The target is a DUF3127 domain-containing protein from Bacteroidota.

Target sequence: MNLEITGKVVQLGQRQTGEGRNGPWVKQELIIESEDQYPRKVCLMCWGERSDEAKTFVPGEKIKAGINIESREYNGRWFTDVKVWKFEKVSSAPVASALNEPPYPEDFTENQSMEDDLPF

Starting minibinder sequence: GPSDAEIARYAAEVVERARRAITGPNEEYIVSLGAGMSPDETERTARAIAEEARRRGFAAEIRPYEPELSPDPDAELIVRIRPRQ

Every structure and effect described here is computed rather than measured, with each effect based on how a predicted interface scores.

## Step 1: E68D

Shortening a binder loop glutamate with E68D leaves predicted affinity about the same. Both residues touch target F79 and form a backbone hydrogen bond with target K27. The aspartate adds a salt bridge to target R72, but binder E27 loses its own to target R15, so gain and loss may cancel. The starting design remains the reference, the best design so far and the one on which the next change is made.

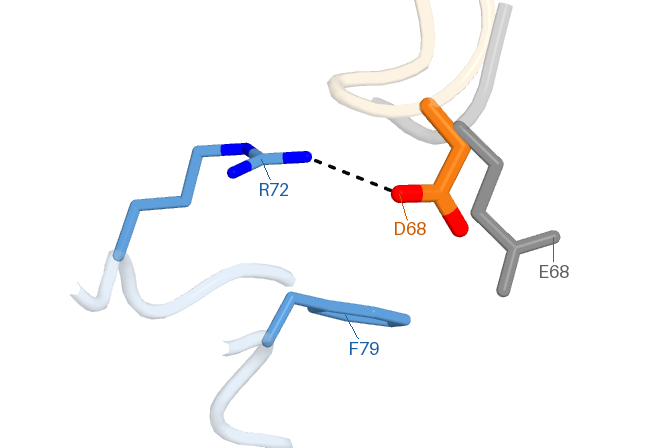
E68D near target R72 and F79, with the old side chain in gray, the new one in orange and target residues in blue. Each close-up shows one of several predicted models, with close polar atoms joined by dashes; the text follows the consensus of the predictions, so the two can differ.

## Step 2: L69I

With L69I, in the same loop, the binder is predicted to bind more tightly. The leucine only grazes target Q16 and W25, whereas the isoleucine forms a backbone hydrogen bond with target K27. Isoleucine branches close to the main chain and may steady a useful loop shape. The gain comes even though binder E27 loses its salt bridge to target R15 and binder Y65 its backbone hydrogen bond to target Y74. L69I is carried forward in the new reference.

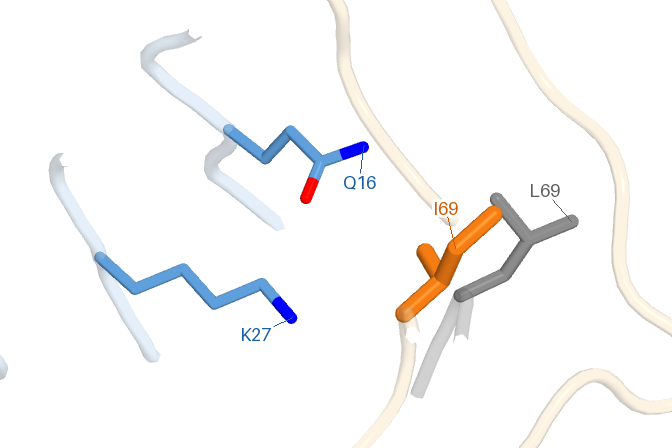
L69I with target Q16 and K27.

## Step 3: E68G

E68G removes a loop side chain altogether and is predicted to be tolerated. The backbone hydrogen bond to target K27 survives, while the contact with target F79 goes. Nearby, binder Y65 and P67 lose their packing against the target's aromatic rings, but binder E66 picks up target Y74 and P67 meets target R72. This rearrangement may make up for the losses. With no net gain, the change is not kept.

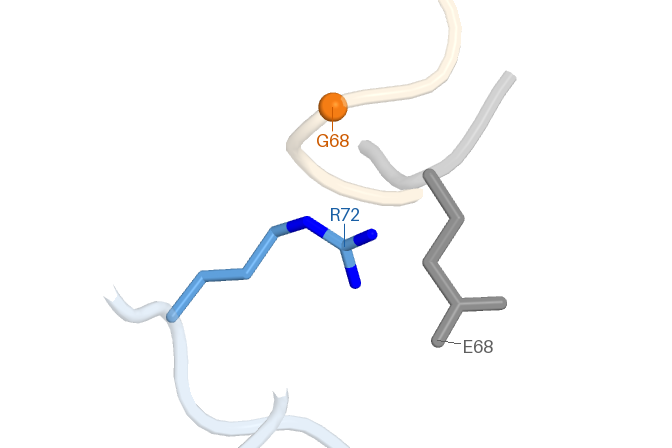
E68G near target R72, with the old binder laid onto the new pose.

## Step 4: R17Q

In the binder's first helix, R17Q scores about level with the reference and is set aside. The arginine forms a salt bridge with target E19, and the neutral glutamine finds no lasting partner. Binder V14 and Y29 also lose interactions with E19, while binder N26 gains a main-chain hydrogen bond with target R15. Either the salt bridge contributes little or the new bond offsets its loss.

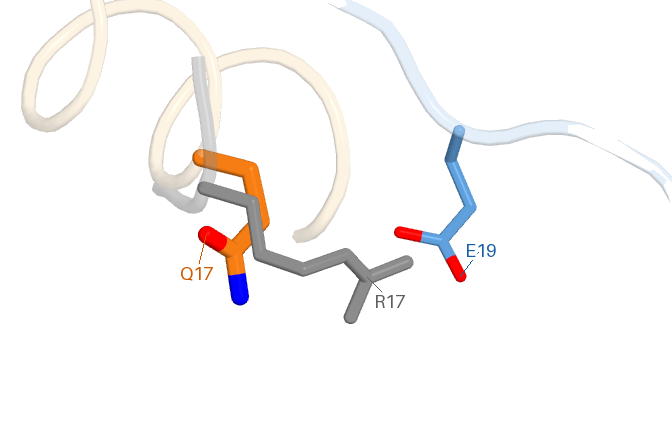
R17Q with target E19.

## Step 5: E27S

Predicted affinity is lower with E27S, in the binder's first strand, so the glutamate stays. In the reference, E27 no longer forms a salt bridge with target R15 but still lies against it. Serine hardly reaches that arginine. The longer side chain probably supplies useful contact surface, and its negative charge may help even without a close ion pair.

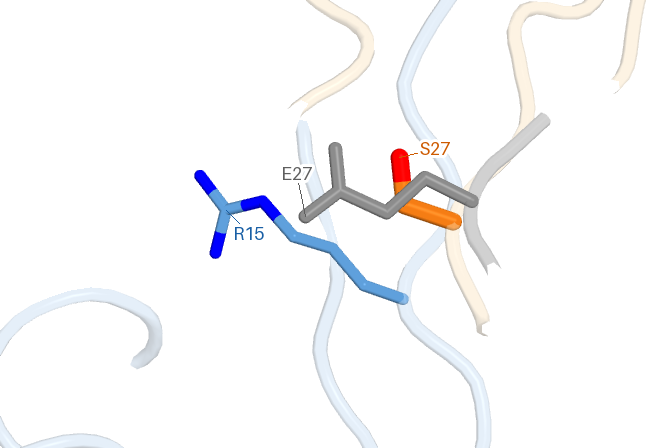
E27S with target R15.

## Step 6: S32K

Further along that strand, S32K is predicted to be damaging and is dropped. Main-chain pairing with target E19 persists, and the lysine adds contacts with target G20 and W25. However, binder P71 loses its contact with W25. The long, charged side chain may displace the proline from the tryptophan, which shows how a new contact can come at the expense of an existing one.

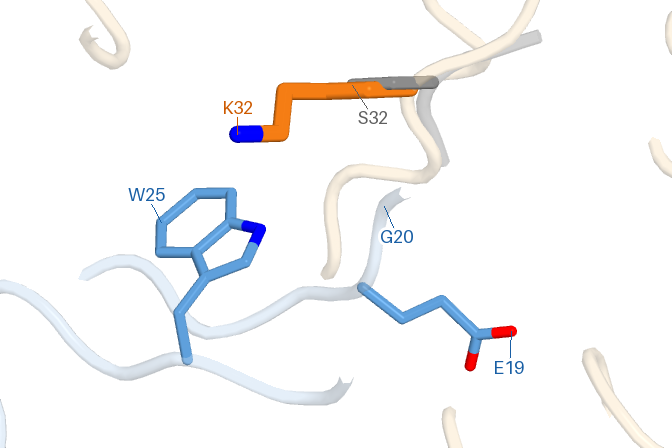
S32K with target E19, G20 and W25.

## Step 7: R17F

Placing an aromatic ring on the first helix with R17F has essentially no predicted effect, and the reference stands. Like glutamine, phenylalanine gives up the salt bridge to target E19 and makes no stable contact of its own. Binder N26 again pairs with the main chain of target R15, and here also bonds to the backbone of target G13. Two very different replacements now suggest that the arginine is dispensable.

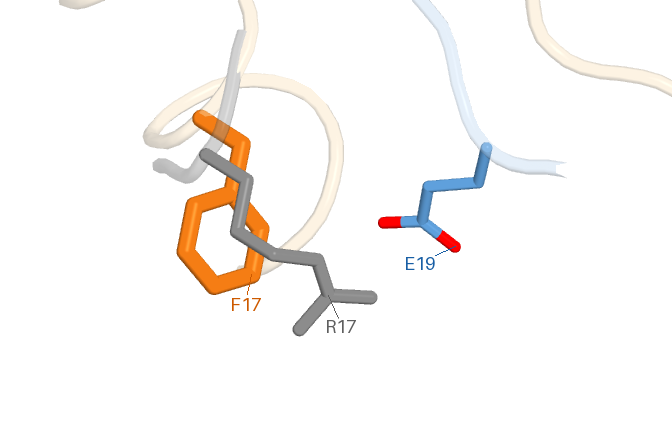
R17F with target E19.

## Step 8: Y65D

The loop change Y65D scores below the reference and is not kept. The binder's tyrosine rests against target Y74. Aspartate replaces that packing with a backbone hydrogen bond to the same residue, and binder E66 comes into contact with it too. These interactions seem a poor substitute for a broad aromatic side chain, and an extra charge in an already acidic loop may add to the cost.

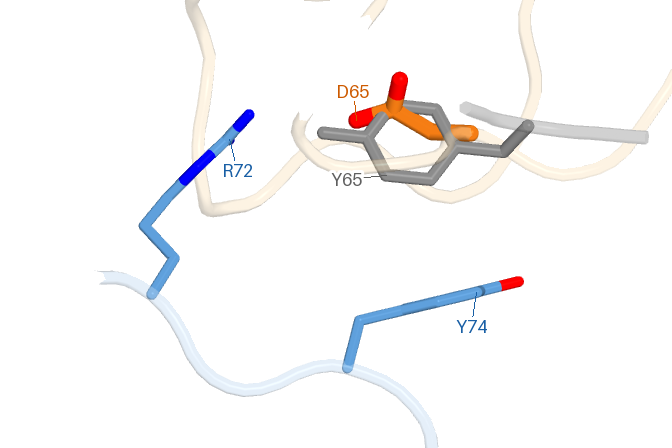
Y65D with target R72 and Y74.

## Step 9: R80N

Predicted affinity holds steady with R80N, in the binder's third strand. The arginine only brushes target Q16, and the asparagine has no persistent contact with the target. Binder S70 gains a backbone hydrogen bond to target R72, without evident benefit. Position 80 appears peripheral, and the reference is unchanged.

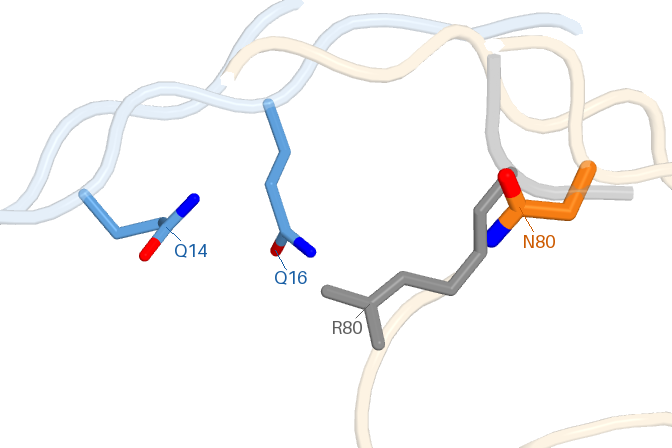
R80N with target Q14 and Q16.

## Step 10: N26G

N26G, in the loop leading into the binder's first strand, is predicted to be neutral and is not adopted. The asparagine makes only glancing contact with target Q14 and R15, and glycine retains just a faint contact with Q14. The hydrogen bonds that N26 forms in the position 17 variants are absent from the reference, so there is probably little to lose.

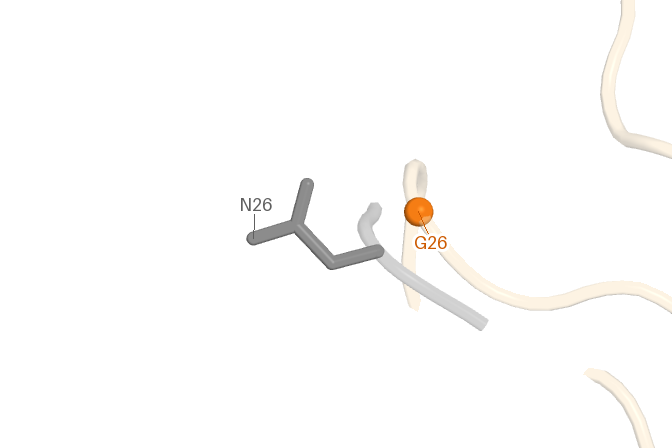
N26G, with no target residue close enough to be drawn.

## Step 11: V14I

The binder carrying V14I, in the first helix, is predicted to bind more weakly, so valine is retained. Both side chains sit against target E19, and the contacts do not explain the difference. One possibility is that the site has little room for an additional carbon.

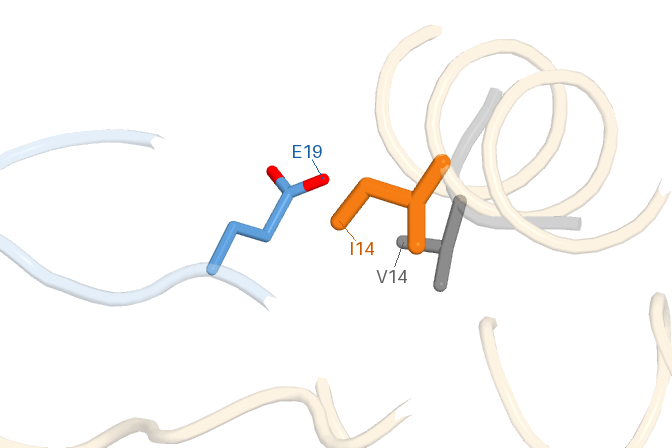
V14I with target E19.

## Step 12: G36D

G36D, in the loop after the binder's first strand, scores much the same as the reference. Glycine scarcely meets target R21, whereas aspartate forms a salt bridge with it. Ion pairs at a protein surface often yield little, because both partners must give up water and mobility, and that may be the case here. The change is left behind.

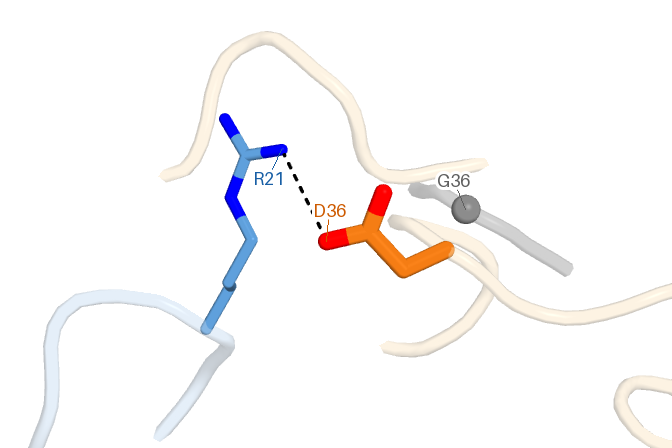
G36D with target R21.

## Step 13: P67W

For the loop change P67W, the predicted effect is negative. The proline nestles against target Y74 and F79 and forms a backbone hydrogen bond with target R72. Tryptophan touches all of these residues but loses the hydrogen bond, and binder Y65 no longer rests on Y74. The compact, rigid proline probably holds the loop in a shape that the bulky indole disturbs. The reference keeps P67.

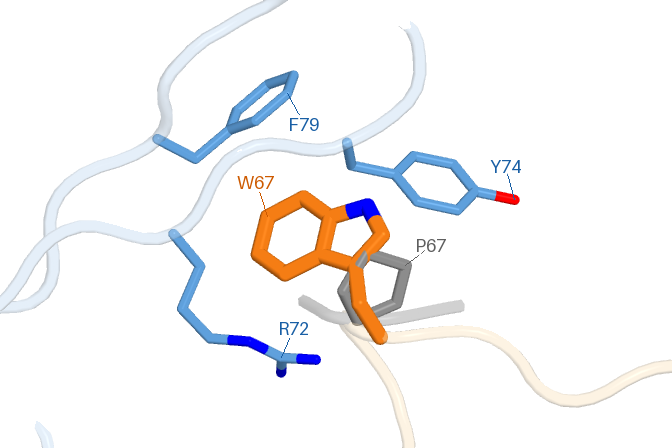
P67W with target R72, Y74 and F79.

## Step 14: S32H

Back in the first strand, S32H scores far below the reference and is discarded. Serine pairs with the main chain of target E19, but the histidine variant cannot be placed on the target with confidence, so its contacts offer no explanation. Together with S32K, the result suggests that larger side chains fit poorly here.

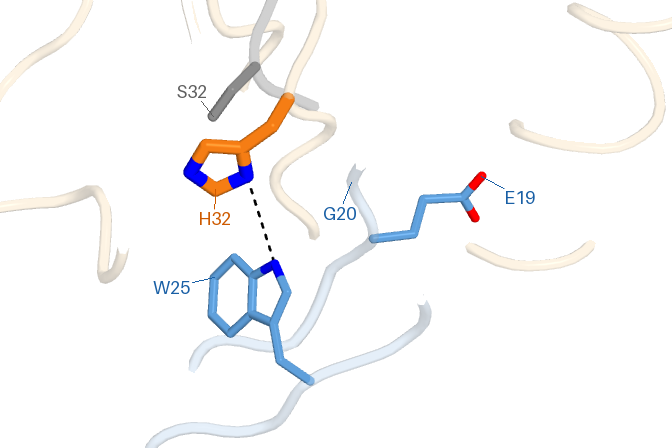
S32H with target E19, G20 and W25.

## Step 15: P73R

With the loop change P73R, predicted affinity is much higher. The proline has no lasting target contact, while the arginine lies against target R72 despite their shared positive charge. Next door, binder D72 gains hydrogen bonds to target W25 and to the backbone and side chain of target N22. Elsewhere, binder E28 loses a backbone hydrogen bond to target T17.

Arginines can stack through their flat guanidinium groups, and removing proline may free the loop to position D72 better. This step cannot separate the effect of adding arginine from that of removing proline. P73R joins L69I in the reference.

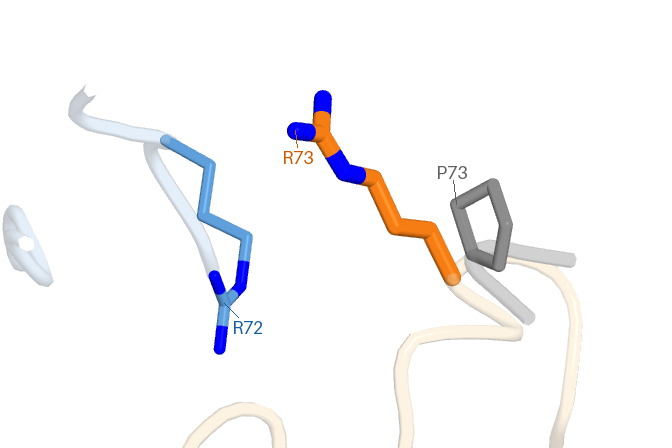
P73R with target R72.

## Step 16: P71V

P71V, in the same loop, is predicted to weaken binding and is not kept. Valine touches target W25 and W47 just as proline does, and some contacts appear elsewhere, including a hydrogen bond from binder S70 to target D81. However, binder D72 loses its hydrogen bonds to target N22, and binder E28 its main-chain pairing with target R15. This proline may therefore matter for loop shape as well as for covering the tryptophans.

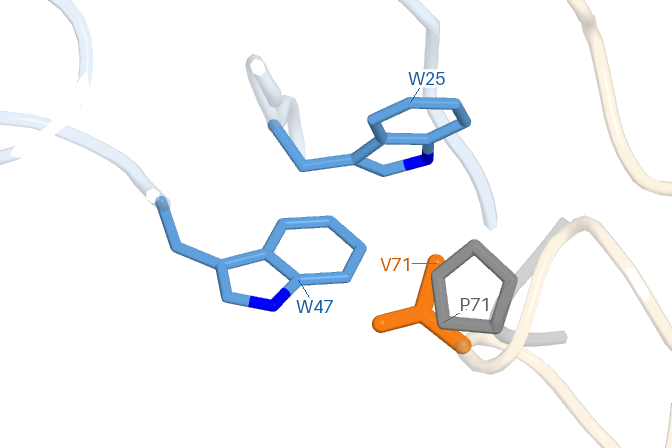
P71V with target W25 and W47.

## The resulting design and its lessons

The best design combines L69I/P73R. It is predicted to bind far more tightly than the starting design, and its interface is modelled with confidence.

Final sequence: GPSDAEIARYAAEVVERARRAITGPNEEYIVSLGAGMSPDETERTARAIAEEARRRGFAAEIRPYEPEISPDRDAELIVRIRPRQ

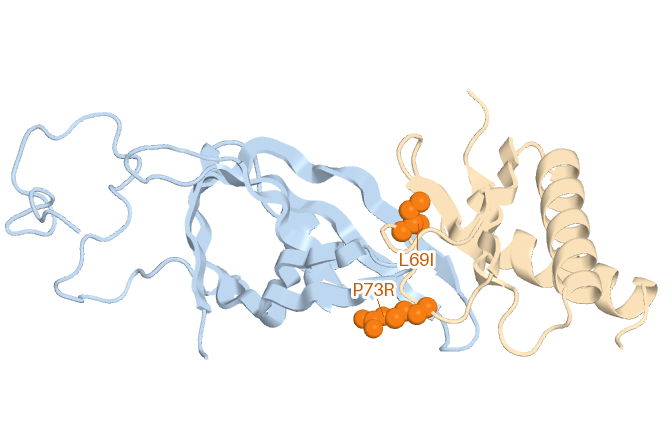
The whole final complex, with the target in pale blue, the binder in pale orange and the L69I/P73R side chains as orange spheres.

The predictions favor a binder that holds this target in two ways. The first is strand pairing: the main chain of binder E28, I30 and S32 bonds to the target strand that carries R15, T17 and E19. Binder Y29 lies along target T17 to E19, and binder I30 touches target W25, although positions 28 to 30 are untested. Around this pairing, the predictions prefer glutamate to serine at binder position 27, a small serine at 32, and valine to isoleucine at helix position 14.

The second is a binder loop that covers the target's aromatic residues. The favored side chains are an aromatic Y65 against target Y74, a compact P67 against target Y74 and F79, and a rigid P71 against target W25 and W47. Both predicted gains arise in this loop, from a branched isoleucine at 69 and from arginine in place of proline at 73. In the final model, binder D72 forms hydrogen bonds with target N22 and W25, and binder D74 forms a salt bridge with target R21.

The predictions argue against extra bulk at binder positions 14, 32 and 67, against aspartate at 65, and against exchanging the proline at 71 for valine. Binder positions 17, 26, 36, 68 and 80 tolerate the replacements tried, but the salt bridges added at 36 and 68 bring no predicted gain. Overall, the models favor preserving the strand pairing and fitting the loop to the aromatic surface over simply adding charge pairs.